Engineer: The surface our nanobody covers is mostly helical, with greasy side chains among charged ones and loops alongside. It belongs to a luciferase domain-containing protein from Actinomycetes.

Target sequence: MAAASRAMTQLVSWPDLVVARPSCGTGWALRSVRAEIAHFHSDRSADLHLTAGKIRRFENDLKDLSAIRLVPDSHWVTICLECDADIDLLLTLVSVALHAHQGCPDPGSVPPARCNDQHGGRARDFP

Starting nanobody: DVQLVESGGGLVHPGGSLRLSCAASGRTDDTIAMGWFRQAPGKDREFVAAISTNGYVTYYADSVQGRFTISRDNDKNSVYLQMNSLKPEDTAVYYCAALERVYYPSNNSNYDYWGRGTQVTVSS

Predicted structure:
């Protein structure tokens, strides 16, 4: 069974998550009452709505993890799912994302966050 | 900082059960996971089990899978390890640990905070 499907099997059992159509239109989404939390666009990756604050807090850790791809100015990270350890990492980070969205104030003027898929999860080349 | 206090260790016969508790206090808002590690005399510290902060993700070493259950009480910042079907090879000092950095909770022993440990002895 593909890694993304194994992760999804566990995540759909979480009471805080529901399956939804992703706002980007591709693949599967998991959402909380507050936000889209994860998008699965393929069997081998996921985009995770960690928030800008959590990405900033964990930036050094995230850069050191080969499974993680950071996109400049994104509120989402992309995780590559090659093995069971990557699934464990994804599940842990979904827990972090859920916590990050629970205390979110109503920003009113904050633009909607977009997942990384419309750009293929790729960062721009270095200038 | 996070302070961790373990309890519940003791002497038990093979096949018996024990429940370990770990109470966390201090600045726990940044904790991503909590876990249990153990160290037998003359051996390296080894991973036993971990649980994510929201309680939904659990991780187990192969040697304890199916016998040990980790759980947490979010209201009390406490983590528990129910140990069933205990064997003499489970004899060790058990340490509670807290992770604030993004690492693999089951495959990475880079935990930031550690308790002082509680002794578990399984013998006839």
């Amino acid at each position: 069974m593909a890694a993304a499907s194994r992760a999804m099997t566990q995540l759909v059992s979480w009471p805080d998550l529901v399956v939804a159509r992703p706002s980007c239109g591709t693949g599967w989404a998991l959402r909380s009452v507050r936000a889209e939390i994860a998008h699965f666009h393929s069997d081998r990756s996921a985009d995770l709505h960690l928030t800008a604050g959590k990405i900033r807090r964990f930036e050094n850790d995230l850069k050191d993890l080969s499974a993680i791809r950071l996109v400049p100015d994104s509120h989402w990270v992309t995780i590559c799912l090659e093995c069971d350890a990557d699934i464990d990492l994804l599940l842990t980070l979904v827990s972090v994302a859920l916590h990050a969205h629970q205390g979110c104030p109503d920003p009113g003027s904050v633009p909607p966050a977009r997942c990384n898929d419309q750009h293929g999860g790729r960062a721009r080349d270095f200038p | 900082d996070v302070q961790l206090v373990e309890s519940g260790g003791g002497l038990v016969h093979p096949g018996g059960s024990l429940r370990l508790s770990c109470a966390a206090s201090g600045r726990t808002d940044d904790t991503i996971a909590m876990g249990w590690f153990r160290q037998a005399p003359g051996k390296d510290r080894e991973f036993v089990a971990a649980i994510s902060t929201n309680g939904y993700v659990t991780y187990y070493a192969d040697s304890v899978q199916g016998r040990f259950t980790i759980s947490r009480d979010n209201d009390k910042n406490s983590v528990y390890l129910q140990m069933n079907s205990l064997k003499p090879e489970d004899t060790a000092v058990y340490y509670c640990a807290a992770l604030e950095r993004v690492y693999y909770p089951s495959n990475n022993s880079n935990y930031d905070y550690w308790g002082r440990g509680t002794q578990v002895t399984v013998s006839s």

Analyst: All structures and binding outcomes here are computed, not measured. Numbering runs sequentially along each chain, and edits always refer to the binder.

Engineer: What does Asn54Asp in CDR2 do?

Analyst: It is expected to reduce affinity. Asn54 hydrogen-bonds to the target's Ser95, while the variant has no reliable placement. Exchanging a neutral amide for a negative charge may suit this spot poorly.

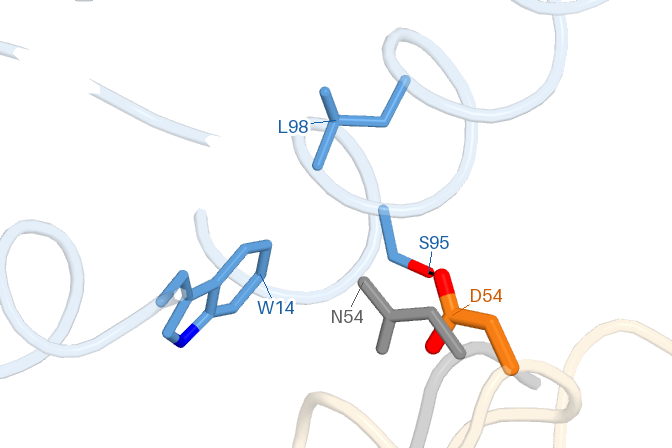
Asn54Asp near the target's Trp14, Ser95 and Leu98, with the old side chain gray, the new one orange and target residues blue. Dashes in these pictures mark polar contacts in a single prediction; some don't hold up in repeat predictions, and the text doesn't count them.

Engineer: And nearby Ser52Thr?

Analyst: Computed binding goes up, making this the current lead. Serine grazes the target's Ser95, and threonine also brushes its Thr92. Binder Val102 gains packing on the target's Leu62. The added methyl may improve the fit, though its contacts are light.

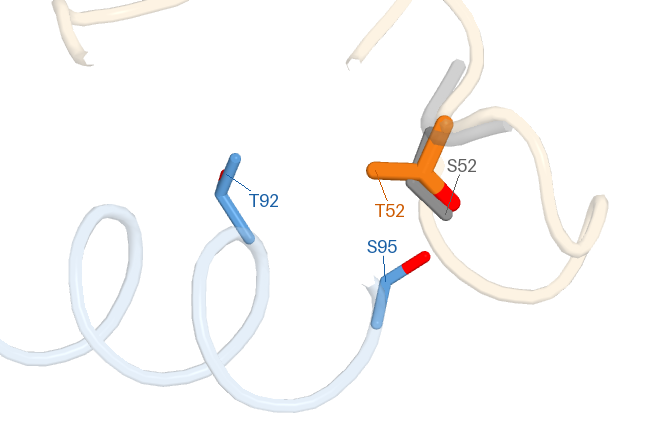
Ser52Thr beside the target's Thr92 and Ser95.

Engineer: What about Tyr56His, also in CDR2?

Analyst: It underperforms in silico. Tyrosine lies against the target's Trp14, Pro15 and Asp16, hydrogen-bonding to the aspartate. The shorter histidine loses Asp16, and Val102's new contact disappears. Either loss might matter.

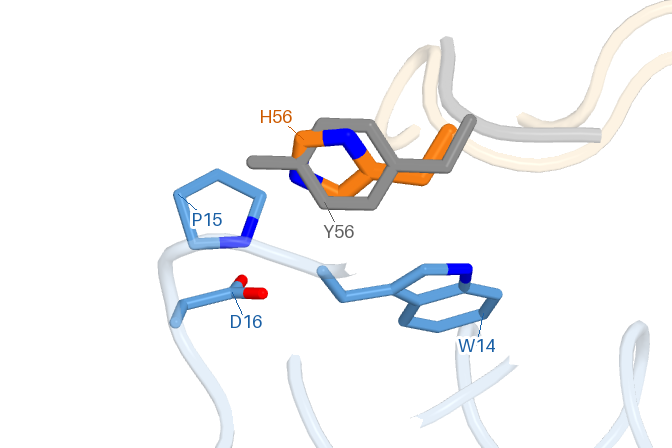
Tyr56His with the target's Trp14, Pro15 and Asp16.

Engineer: How does Glu100Gln in CDR3 fare?

Analyst: Computed binding is about level, so the current lead stays. A salt bridge to the target's Arg57 gives way to a backbone hydrogen bond, suggesting this charge is dispensable.

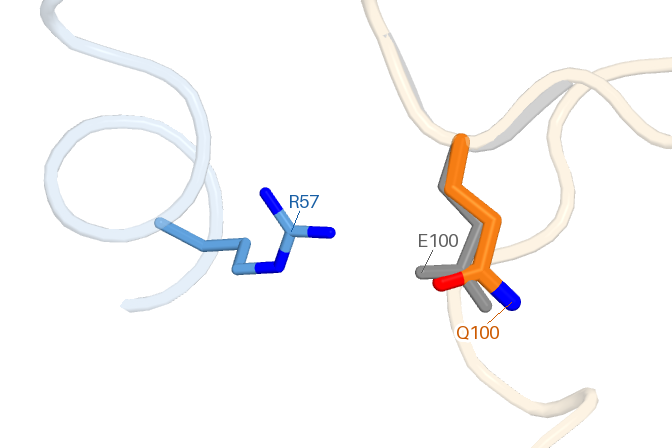
Glu100Gln next to the target's Arg57.

Engineer: Ile32Leu + Tyr59Asn, in CDR1 and CDR2?

Analyst: The pair comes out far behind in the prediction. Ile32 rests on the target's Phe58 and Val96, while Tyr59 hydrogen-bonds to its Asp88 and Thr92. The variant's position is uncertain, and altered branching cannot be separated from loss of the ring.

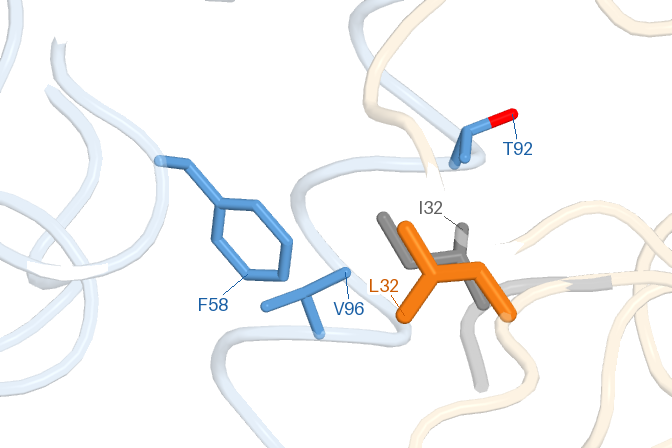
Ile32Leu among the target's Phe58, Thr92 and Val96.

Engineer: What happens with Asp30Ser + Tyr104Lys?

Analyst: This is expected to be a much weaker binder. In CDR1, serine trades salt bridges with the target's Lys54 and Arg57 for a backbone hydrogen bond to Arg57. In CDR3, tyrosine covers the target's Ala85 and Leu89, whereas lysine finds no lasting partner. Lost charge pairing and lost hydrophobic packing are both plausible causes.

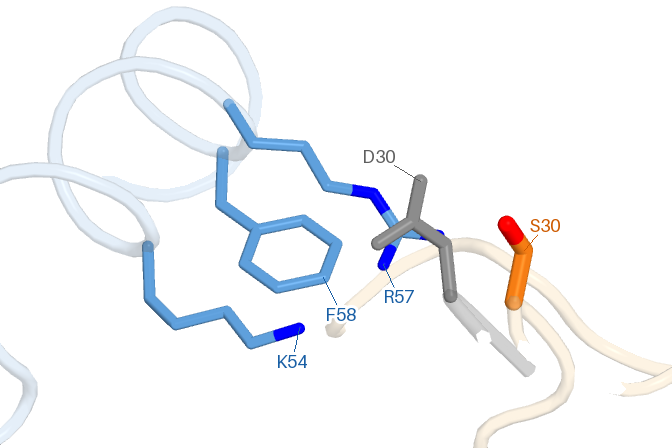
Asp30Ser near the target's Lys54, Arg57 and Phe58.

Engineer: And Tyr56Asn + Glu100Pro?

Analyst: Computed binding goes down sharply, with no dependable docking. The edits remove the ring on the target's Trp14 loop and the acid facing its Arg57. Proline may also distort CDR3, but neither edit is isolated.

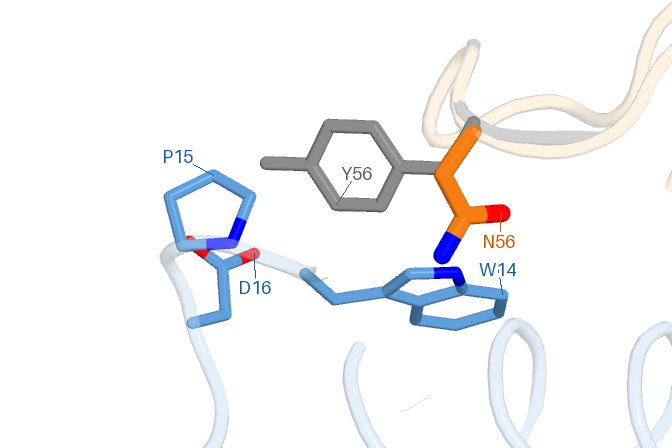
Tyr56Asn, laid onto the earlier design's pose, beside the target's Trp14, Pro15 and Asp16.

Engineer: What about Thr53Trp + Val57Ala in CDR2?

Analyst: Together they are expected to enhance affinity greatly, and both enter the current lead. Alanine keeps valine's packing on the target's Trp14 and Leu91. Threonine skims the target's Ser95, but tryptophan holds no consistent contact. Binder Tyr59 gains contacts with the target's Leu91 and Thr92, and Tyr103 with its Asp61, while Asn54 loses packing and a hydrogen bond to Ser95. The loops may settle differently, though neither edit can take sole credit.

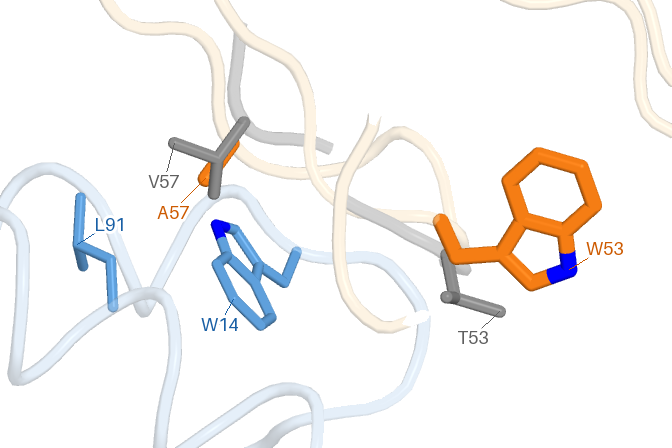
Thr53Trp + Val57Ala with the target's Trp14 and Leu91.

Engineer: How does Tyr56His fare in this background?

Analyst: The trial leaves predicted affinity roughly unchanged and is not kept. Histidine again touches the target's Trp14 and Pro15 but misses Asp16, so that contact seems less important here.

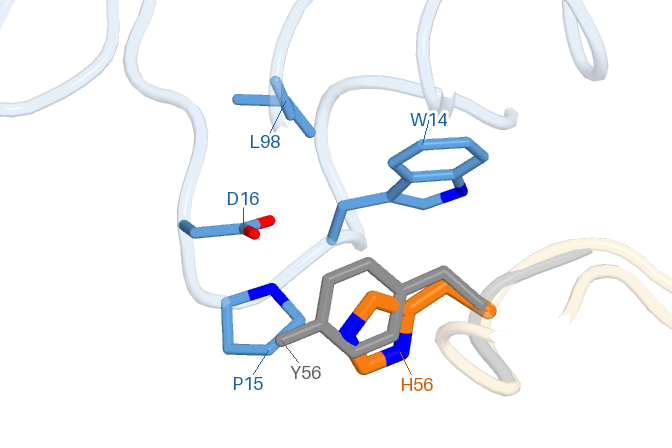
Tyr56His near the target's Trp14, Pro15, Asp16 and Leu98.

Engineer: Tyr56Phe + Ala57Ile?

Analyst: It underperforms badly in silico, and no convincing pose emerges. Both original residues lean on the target's Trp14. Isoleucine might crowd the space beside its Leu91, but this trial also removes tyrosine's hydroxyl.

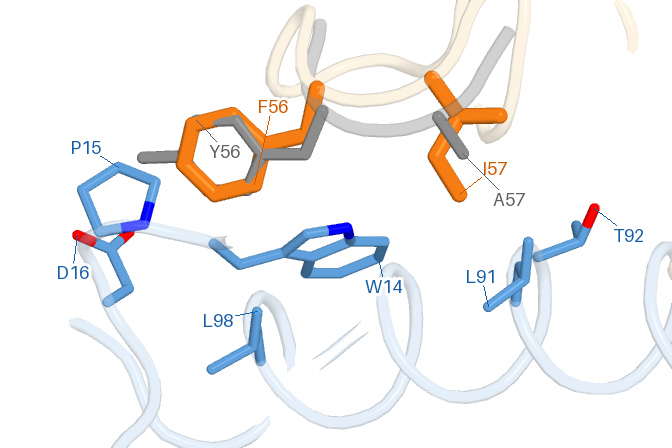
Tyr56Phe + Ala57Ile around the target's Trp14, Pro15, Asp16 and Leu91.

Engineer: And Thr52Ser + Tyr103Trp?

Analyst: They come out about even in the prediction, so neither stays. Serine loosens contact with the target's Ser95. Tryptophan keeps tyrosine's packing on the target's Leu65 but exchanges Asp61, hydrogen bond included, for Asp64. Position 103 appears adaptable.

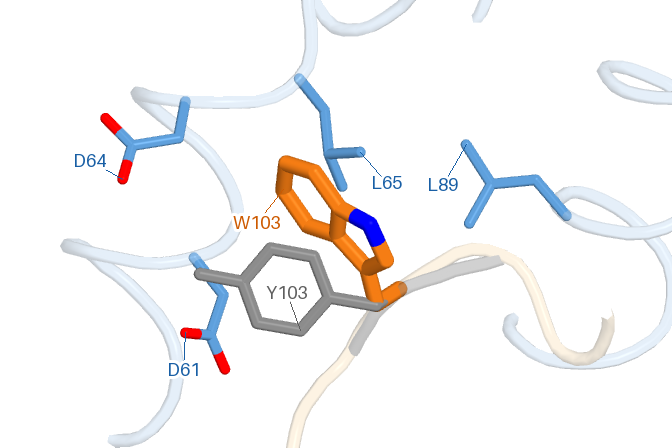
Tyr103Trp with the target's Asp61, Asp64, Leu65 and Leu89.

Engineer: What does Tyr56Phe do alone?

Analyst: Computed binding holds steady, and the current lead stands. Phenylalanine preserves packing on the target's Trp14, Pro15 and Asp16 without the hydroxyl's hydrogen bond. That points to isoleucine, alone or in combination, as the earlier problem.

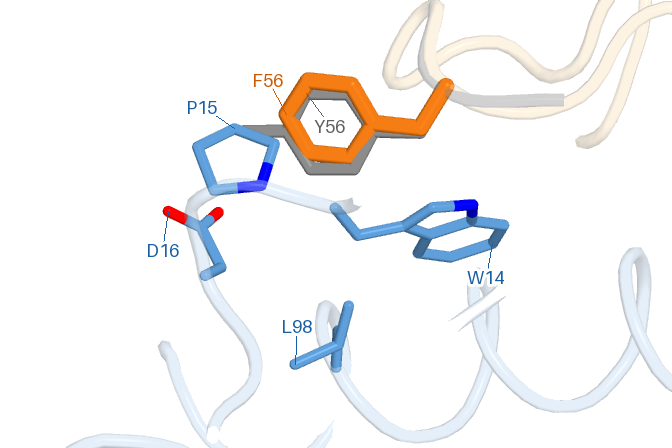
Tyr56Phe beside the target's Trp14, Pro15, Asp16 and Leu98.

Engineer: And Thr52Ser alone?

Analyst: It performs similarly in silico, so threonine stays. Serine only grazes the target's Ser95, but binder Asn54 regains hydrogen bonds there, while Tyr56 loses the target's Asp16. These shifts may cancel.

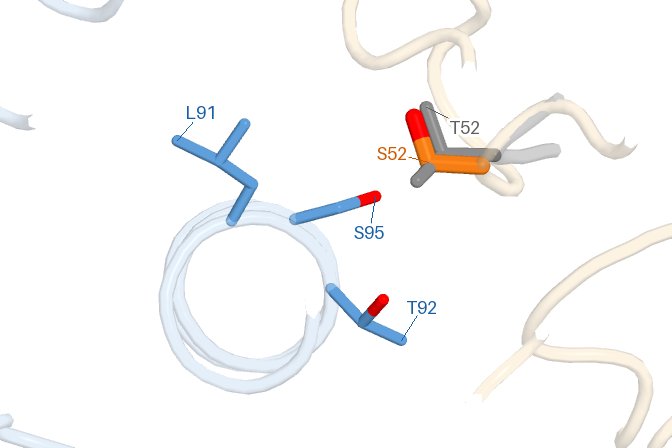
Thr52Ser near the target's Leu91, Thr92 and Ser95.

Engineer: What about Tyr59Arg + Tyr103Ala?

Analyst: The pair comes out ahead in the prediction and becomes the current lead. Arginine gives up tyrosine's contacts with the target's Leu91 and Thr92 but forms a salt bridge with its Asp88. Alanine sheds the hydrogen bond to the target's Asp61 and just brushes its Leu65 and Leu89. Binder Arg101 also loses its salt bridge to Asp61. New charge pairing or reduced bulk could explain the gain.

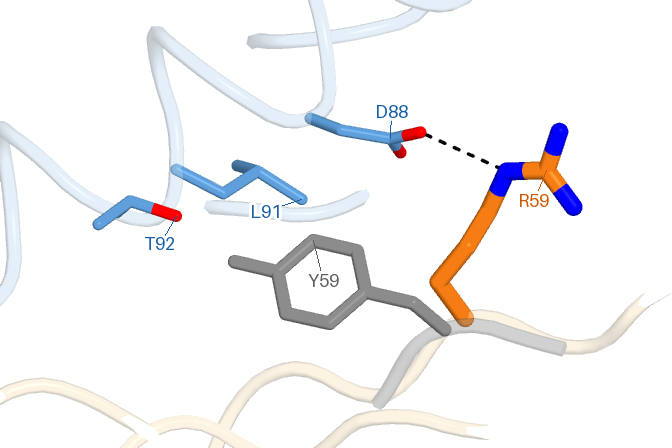
Tyr59Arg with the target's Asp88, Leu91 and Thr92.

Engineer: And Arg59Tyr + Arg101Ser?

Analyst: Expected affinity barely moves, so neither is kept. Tyrosine replaces the salt bridge with hydrogen bonds to the target's Asp88 and Thr92, while serine largely withdraws from its Asp61. Neither arginine looks essential, although the edits could offset each other.

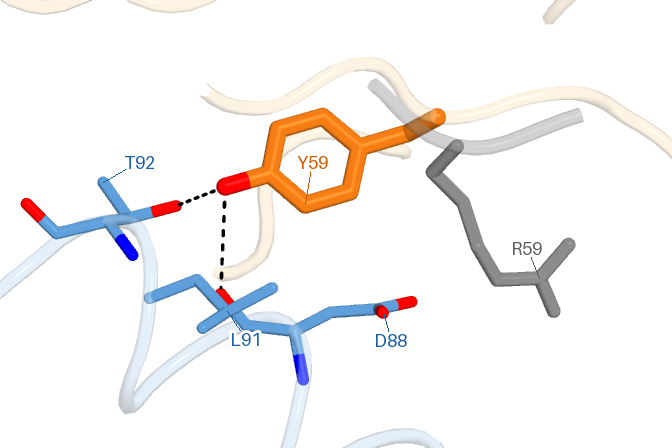
Arg59Tyr beside the target's Asp88, Leu91 and Thr92.

Engineer: Which design is best overall?

Analyst: The one carrying Ser52Thr + Thr53Trp + Val57Ala + Tyr59Arg + Tyr103Ala. It has a confidently modelled interface and is expected to be a much stronger binder than the start.

Final sequence: DVQLVESGGGLVHPGGSLRLSCAASGRTDDTIAMGWFRQAPGKDREFVAAITWNGYATRYADSVQGRFTISRDNDKNSVYLQMNSLKPEDTAVYYCAALERVAYPSNNSNYDYWGRGTQVTVSS

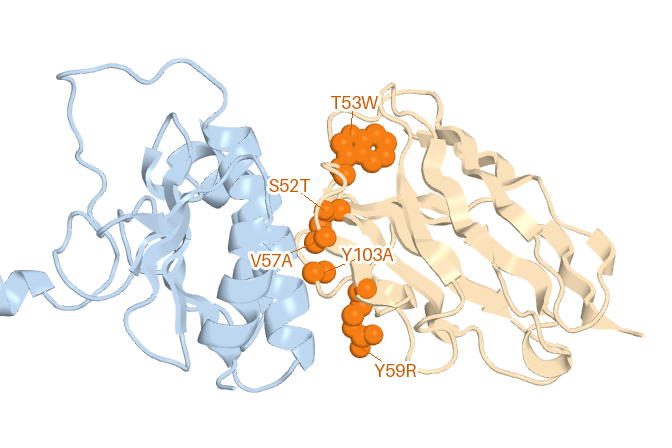
The final complex, with the target pale blue, the binder pale orange and side chains differing from the start as orange spheres.

Engineer: What does this target want from a binder?

Analyst: The predictions favor hydrophobic packing bordered by complementary charges. Ile32 and Val102 cover the target's Phe58, and Tyr104 covers its Leu65, Ala85 and Leu89. Asp30 pairs with the target's Arg57, while arginine or tyrosine at 59 meets its Asp88. Against the target's Trp14 loop, they favor an aromatic ring at 56 and a small residue at 57, the latter seen together with Trp53. Threonine at 52 helps in only one background, and position 103 need not be large.

They disfavor aspartate at 54 and probably isoleucine at 57. The pairs Ile32Leu + Tyr59Asn, Asp30Ser + Tyr104Lys and Tyr56Asn + Glu100Pro are also best avoided, with the blame within each unresolved.